The target is the heterocyst frequency control protein PatD, from Cyanobacteriota.

Target sequence: MLPLSYRERYQVFLETLKQLQEHLHTDFNPKQLKAIFSQLQAQFQEEIMSLTGEELTGETRSRWQSSQTEVHRMMRLLQNDMMFLQTSRSSQTSQQRLTTVRDRVGKLIDFADAFTKE

Starting binder: GLPEFAKILMEAGSTLTPKDFDKAFDAFIKAELEEEEEEEDEEDEDEIAARIDKVIDRAFDIWYRVFFNQ

Backbone model:
């Protein structure tokens, strides 16, 4: 089980991820998506990336480190997605990127949700 | 380039913090994209986005090797 402080930080991160997911499915509003994603990036950098895992031991530490590295990778990919989503002028290209973004946000939600419940 | 990035990660070893990784990673991404500047004139946005995705994945493949075993 992760420490309470870890689970609390992932809970906040999860809530912002769910807000982003909602806006990706209900309405493609670039201004609002940009604002939510900026909030998510700040939470990731300030609250999630500051977690060191020093309190964790054994398999818990290994599983957390592996999953956290994957979360980090997905956040970088998502940052790239959001940049090109905002500048794309092709409706076909925008739909493909949106599908990719939705998938990555969903995976991030799965990771964060698991960490809040462990 | 990739050899320099891998060397930085290997030298830091298990003491590398996520912030140290981000700093090295940002430098690596910047260097990789600058090497591809000539191709920028010939690429559309989809090609640029795919290339950046590949560079991100390569960086994390190196990170996995350094921290989770080669």
């Amino acid at each position: 089980m992760l420490p309470l402080s870890y689970r609390e930080r992932y809970q906040v991160f999860l809530e912002t991820l769910k807000q982003l997911q909602e806006h990706l499915h209900t309405d493609f509003n670039p201004k609002q998506l940009k604002a939510i994603f900026s909030q998510l990036q700040a939470q990731f950098q300030e609250e999630i990336m500051s977690l060191t895992g020093e309190e964790l031991t054994g398999e818990t530490r290994s599983r957390w480190q592996s999953s956290q590295t994957e979360v980090h990778r997905m956040m970088r990919l998502l940052q790239n997605d959001m940049m090109f989503l905002q500048t794309s002028r092709s409706s076909q290209t925008s739909q493909q990127r949106l599908t990719t973004v939705r998938d990555r946000v969903g995976k991030l939600i799965d990771f964060a949700d698991a960490f809040t419940k462990e | 380039g990739l050899p320099e990035f891998a060397k930085i990660l290997m030298e830091a070893g298990s003491t590398l913090t996520p912030k140290d990784f981000d700093k090295a990673f940002d430098a690596f991404i910047k260097a990789e994209l600058e090497e591809e500047e000539e191709e920028e004139d010939e690429e559309d946005e989809d090609e640029i986005a795919a290339r950046i995705d590949k560079v991100i994945d390569r960086a994390f493949d190196i990170w996995y090797r350094v921290f989770f075993n080669q």

All structures and binding outcomes here come from computation, not from experiment.

What do the binder edits E45Q and I56M do in trial 1, where Glu45 rests against the target's Phe84 and Ile56 against its Arg76 and Leu77?

Result: A large predicted loss against the starting design. No reliable pose emerges, so the new contacts are unknown and neither edit can be singled out.

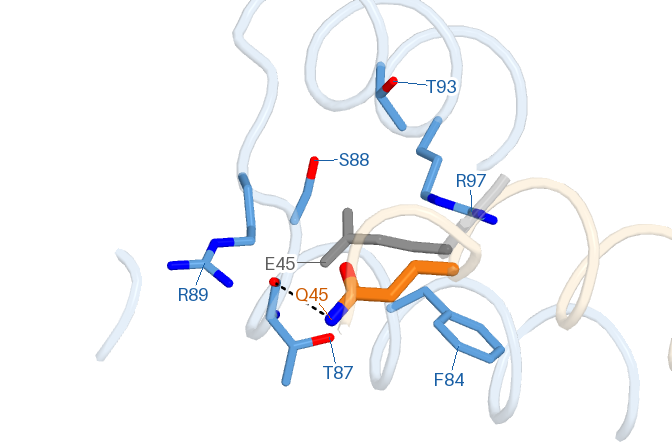
E45Q near the target's Phe84 and Arg97; close-ups show old side chains in gray, new ones in orange and target residues in blue. Throughout, dashed lines are the polar contacts of just the one model drawn; the text goes by what most predictions agree on, which may be fewer bonds.

Trial 2 pairs F25W with E45F. What happens when Phe25, lying on the target's Arg76, and Glu45, on its Phe84, both grow larger?

Result: The variant scores far below the starting design and cannot be placed with confidence. Crowding or the missing negative charge could be responsible.

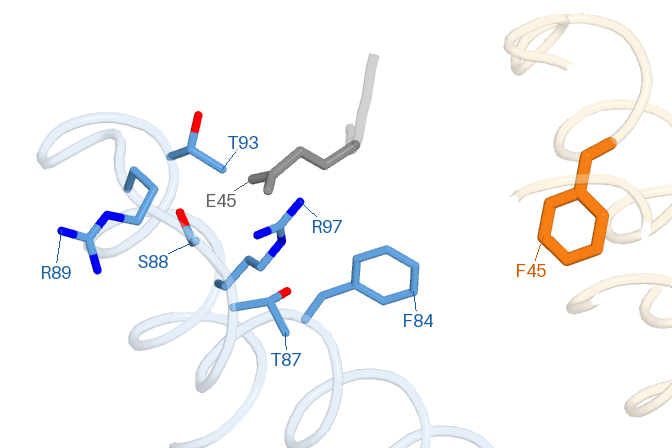
E45F, overlaid on the earlier pose, near the target's Phe84 and Arg97.

How do A24I, A49K and W63Y fare in trial 3? Ala24 has no stable target contact, Ala49 touches the target's Phe84 and makes a backbone hydrogen bond to its Asn80, and Trp63 meets its Thr69.

Result: Predicted binding is stronger, and all three edits carry forward. Lys49 keeps alanine's contacts and adds a salt bridge to the target's Asp81, despite the like-charged Arg104 nearby. Tyr63 still meets Thr69, and Ile24 stays off the interface. The new charge pair is a plausible cause, though it is not isolated.

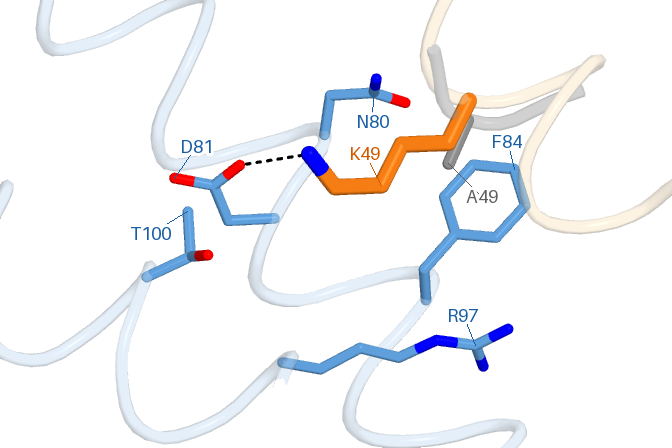
A49K beside the target's Asn80, Asp81 and Phe84.

What follows from Y64R and F67L in trial 4? Tyr64 lies against the target's Thr69 and hydrogen-bonds to its Glu70, while Phe67 has no lasting contact.

Result: A predicted gain makes this the best design so far. Arg64 forms a salt bridge with Glu70, though close to the target's positive Arg73, and Leu67 grazes its Gln65 and Thr69. Either edit may contribute.

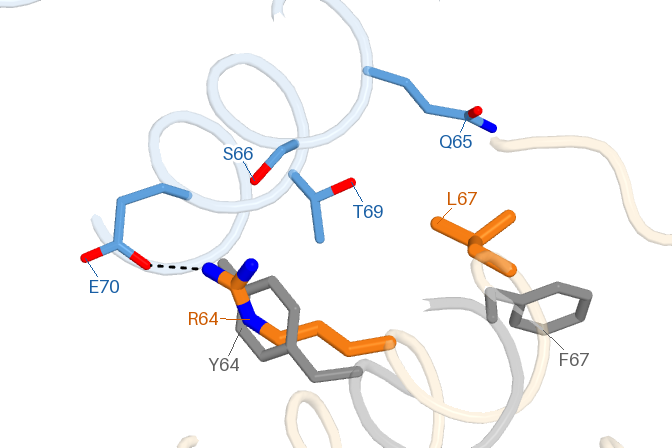
Y64R and F67L with the target's Gln65, Thr69 and Glu70.

Trial 5 makes F25E, F60N and F68Q. Phe25 contacts the target's Arg76, Phe60 its Thr69, His72, Arg73 and Arg76, and Phe68 its Gln65 and Ser66. What do polar replacements do?

Result: Predicted binding is much weaker than for the best design so far. The pose moves, and Gln68 loses contact. Glu25 pairs with Arg76, while Asn60 hydrogen-bonds to the Thr69 backbone and touches Arg73. These bonds probably cannot replace the broad surfaces of the rings.

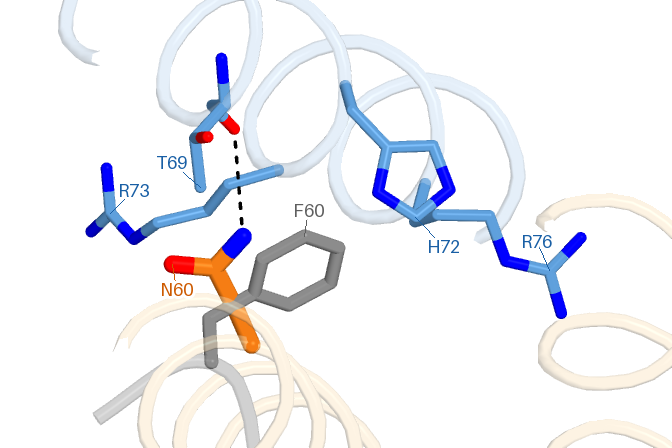
N60 from the F60N edit among the target's Thr69, His72, Arg73 and Arg76.

What about D22N, D57T and R64W in trial 6? Asp22 hydrogen-bonds to the target's Gln45 and His72, and the three old residues form salt bridges with its Arg76, Arg73 and Glu70, respectively.

Result: Predicted binding is essentially unchanged, and the edits are not kept. Asn22 hydrogen-bonds to Gln45, His72 and Arg76, Thr57 makes only faint contact, and Trp64 settles on the target's Ser66 and Thr69. The salt bridges seem replaceable, unless gains and losses cancel.

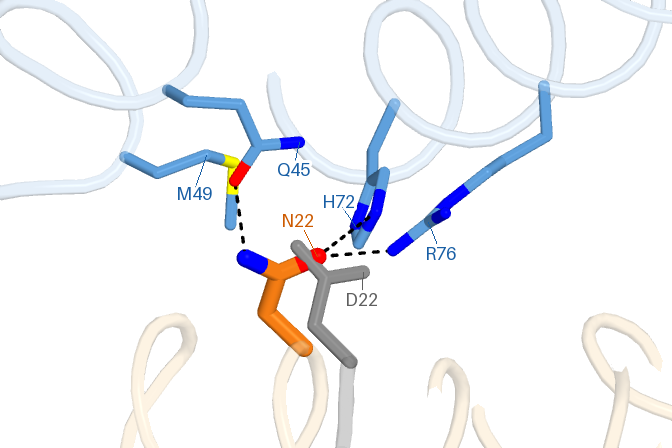
D22N with the target's Gln45, Met49, His72 and Arg76.

Trial 7 brings D57E, F60H and L67A. What happens when they replace the partner of the target's Arg73, the ring between its Thr69 and Arg76, and the leucine brushing its Gln65?

Result: The predicted effect is strongly negative. Glu57 keeps the salt bridge and Ala67 loses contact. His60 hydrogen-bonds to the target's His72 and the Arg73 backbone but leaves Thr69, suggesting that a smaller, polar ring fills this site less well.

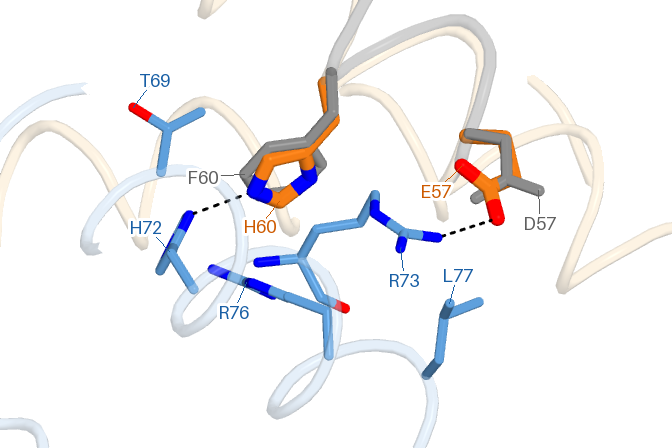
F60H and D57E near the target's His72, Arg73 and Arg76.

How does the design respond to F25Q and Y63F in trial 8, with Phe25 against the target's Arg76 and Tyr63 against its Thr69?

Result: It scores below the best design so far. Gln25 hydrogen-bonds to Arg76, and Phe63 stays on Thr69. Lost nonpolar packing at position 25 may be the cost, although the missing hydroxyl at 63 could also matter.

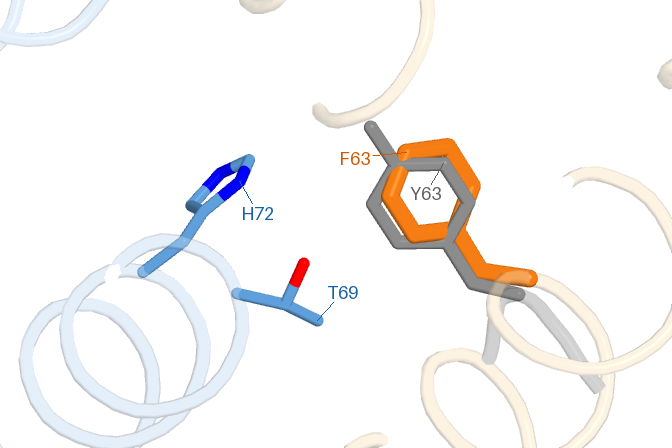
Y63F beside the target's Thr69 and His72.

Trial 9 tries K49V and I56Q. Lys49 engages the target's Asn80, Asp81 and Phe84, and Ile56 covers its Arg76 and Leu77. What is the effect?

Result: The pair is predicted to weaken binding. Val49 retains only Phe84, and Gln56 hydrogen-bonds to Arg76 but lets go of Leu77. The binder's Ile48 and Ile52 also shed contacts, so both the lost salt bridge and looser packing may count.

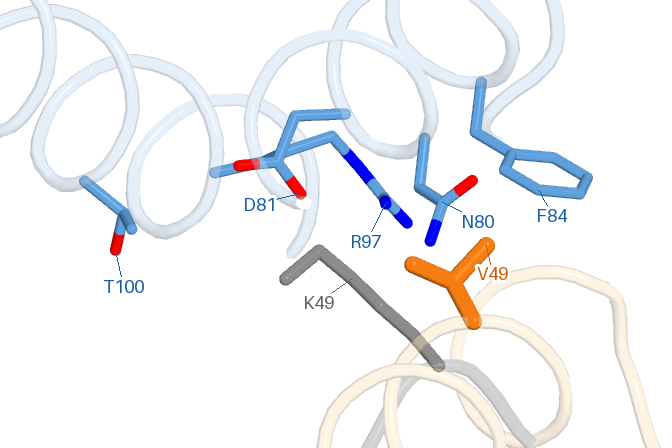
K49V near the target's Asn80, Asp81 and Phe84.

What comes of I48V and F68L in trial 10, which shrink side chains resting on the target's Phe84 and on its Gln65 and Ser66, respectively?

Result: A predicted loss. Val48 still reaches Phe84, but Leu68 no longer holds onto the target, making the removed ring the likelier cause.

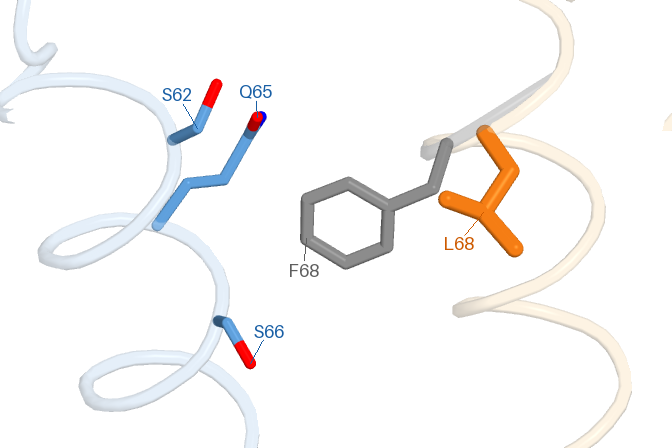
F68L with the target's Ser62, Gln65 and Ser66.

In trial 11, what do D22Q, L67F and F68I do? Asp22 bonds to the target's Gln45, His72 and Arg76, Leu67 skims its Gln65 and Thr69, and Phe68 lies along its Gln65 and Ser66.

Result: The variant scores far below the best design so far. Gln22 keeps the Gln45 bond but loses those to His72 and Arg76, perhaps because it is too long. Phe67 makes no stable contact, and Ile68 reaches only Gln65, which may add to the cost.

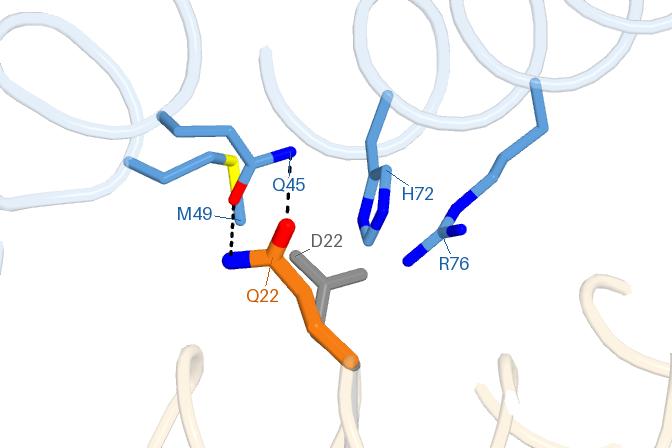
D22Q among the target's Gln45, Met49, His72 and Arg76.

Trial 12 combines I52E and F60Y. Ile52 sits on the target's Asn80 and Phe84, and Phe60 spans its Thr69, His72, Arg73 and Arg76. What does added polarity do?

Result: Predicted binding is much weaker. Glu52 hydrogen-bonds to Asn80, while Tyr60 bonds to His72 and Arg76 but leaves Thr69. The new bonds may not repay the cost of taking polar groups out of water.

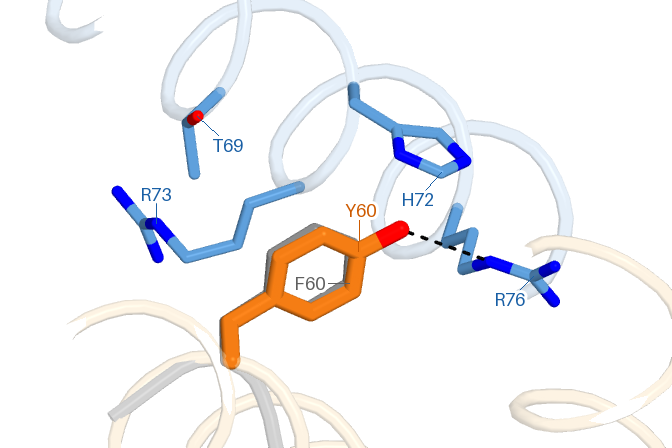
F60Y with the target's Thr69, His72, Arg73 and Arg76.

What happens with F25L, D53A and L67Q in trial 13? Phe25 meets the target's Arg76, Asp53 touches its Leu77 and hydrogen-bonds to its Asn80 near the like-charged Asp81, and Leu67 lightly touches its Gln65 and Thr69.

Result: The predicted effect is roughly neutral, and the edits are dropped. Leu25 preserves the Arg76 packing, Ala53 makes only slight contact, and Gln67 makes none that lasts. Relief from repulsion with Asp81 may offset the lost hydrogen bond.

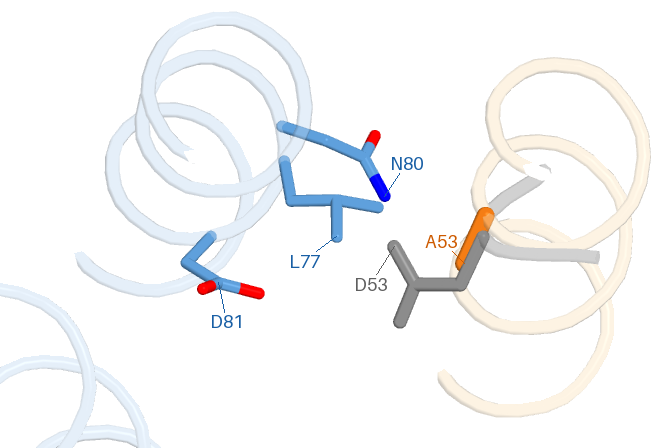
D53A beside the target's Leu77, Asn80 and Asp81.

Trial 14 introduces D22P and Y63Q, replacing the aspartate bonded to the target's Gln45, His72 and Arg76 and the ring on its Thr69. How does that turn out?

Result: A large predicted loss. Pro22 touches the target's Gln45 and Met49 and has a backbone bond to Arg76, while Gln63 scarcely reaches Thr69. The binder's Phe21 and Arg64 also lose contacts. Proline may disturb its helix, and glutamine probably covers less than tyrosine.

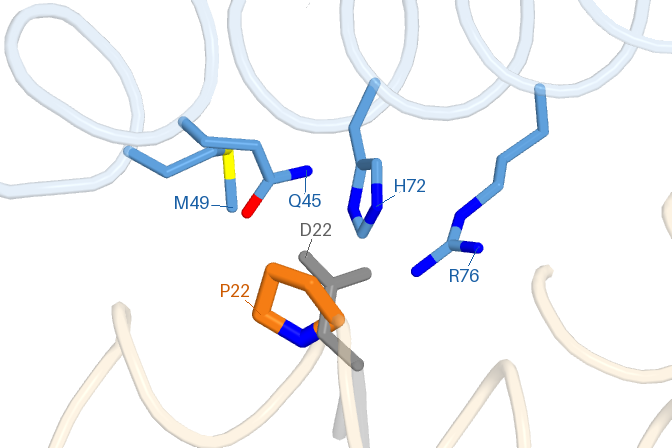
D22P near the target's Gln45, Met49, His72 and Arg76.

What if Y63Q accompanies F60R, as in trial 15, changing both rings that touch the target's Thr69?

Result: The edits are predicted to weaken binding greatly, and no dependable pose is found. Besides removing aromatic packing, they would put a positive charge near the target's Arg73 and Arg76, which may repel it.

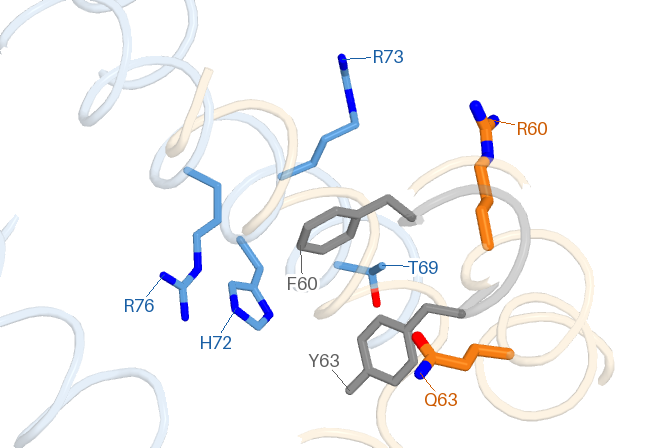
F60R and Y63Q, overlaid on the earlier pose, near the target's Thr69, Arg73 and Arg76.

How do E45R, I56V and F60L perform in trial 16? Glu45 touches the target's Phe84 and now pairs with its Arg97, while Ile56 and Phe60 both press on its Arg76 and neighboring residues.

Result: The predicted effect is strongly negative, with the binder's placement uncertain. Reversing the charge beside Arg97 and trimming two packing residues could each contribute.

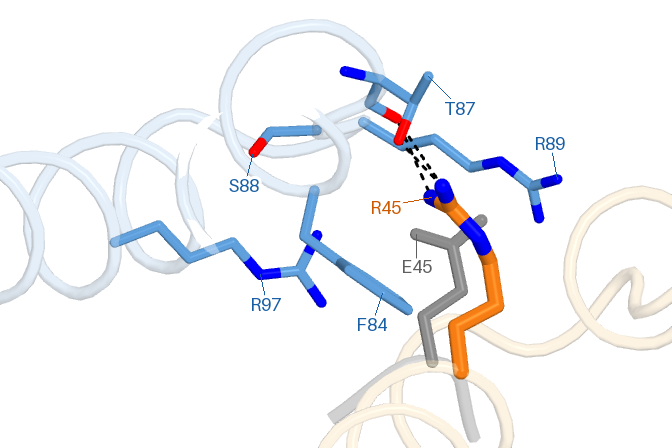
E45R with the target's Phe84, Arg89 and Arg97.

Trial 17 makes D22L, I52D and F60E. What happens when the aspartate facing the target's His72 and Arg76 turns nonpolar, and the residues on its Phe84 and Arg73 turn acidic?

Result: Predicted binding is far weaker, with no trustworthy pose to inspect. The target's nearby arginines apparently do not make acids a substitute for nonpolar packing, though the lost Asp22 bonds may matter too.

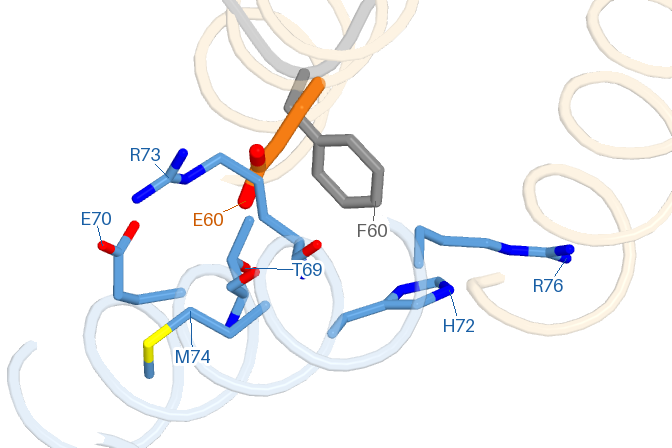
F60E, overlaid on the earlier pose, near the target's Glu70, Arg73 and Arg76.

What do K19Q and E37K do in trial 18, where neither Lys19 nor Glu37 has a stable target contact?

Result: The variant scores above the best design so far, and both edits are kept. Gln19 hydrogen-bonds to the backbone of the target's Met49, while the binder's Asp22 loses its bond to Gln45. The new bond may help, but contacts cannot explain any contribution from Lys37, which stays off the interface.

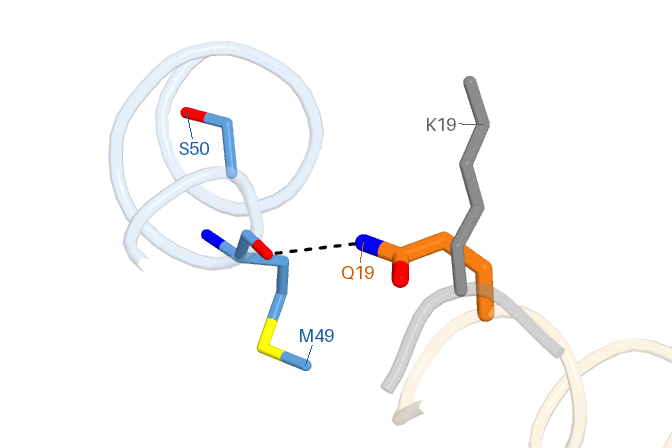
K19Q beside the target's Met49 and Ser50.

The best design overall is that of trial 18, which carries K19Q, A24I, E37K, A49K, W63Y, Y64R and F67L. Its predicted binding is much stronger than that of the start, and its modelled interface is confident.

Final binder: GLPEFAKILMEAGSTLTPQDFDKIFDAFIKAELEEEKEEEDEEDEDEIKARIDKVIDRAFDIYRRVLFNQ

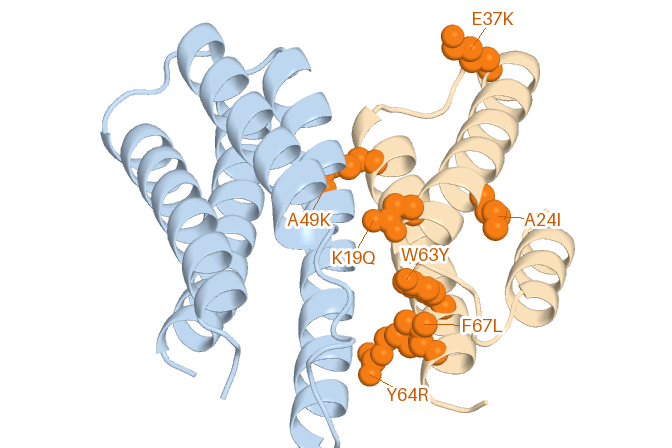
The final complex, with the target pale blue, the binder pale orange and the changed side chains as orange spheres.

What does this target want from a binder? Edits always came in groups, so each preference is an inference. The predictions favor a nonpolar strip along the target's helix: binder Phe68 on Gln65 and Ser66, Phe60 from Thr69 to Arg76, Ile56 on Arg76 and Leu77, and Ile48 and Ile52 on Phe84. They also favor tyrosine at 63, and phenylalanine or leucine at 25.

Around that strip, they favor binder Glu45 by the target's Arg97, Lys49 by its Asp81, aspartate or asparagine at 22 by its His72 and Arg76, and Gln19 by its Met49 backbone. Binder positions 53, 57, 64 and 67 appear more tolerant, and Arg64 has no steady contact in the final model. The predictions argue against replacing Phe60, shrinking Phe68, removing the negative charge at 45, or trading nonpolar packing for extra hydrogen bonds.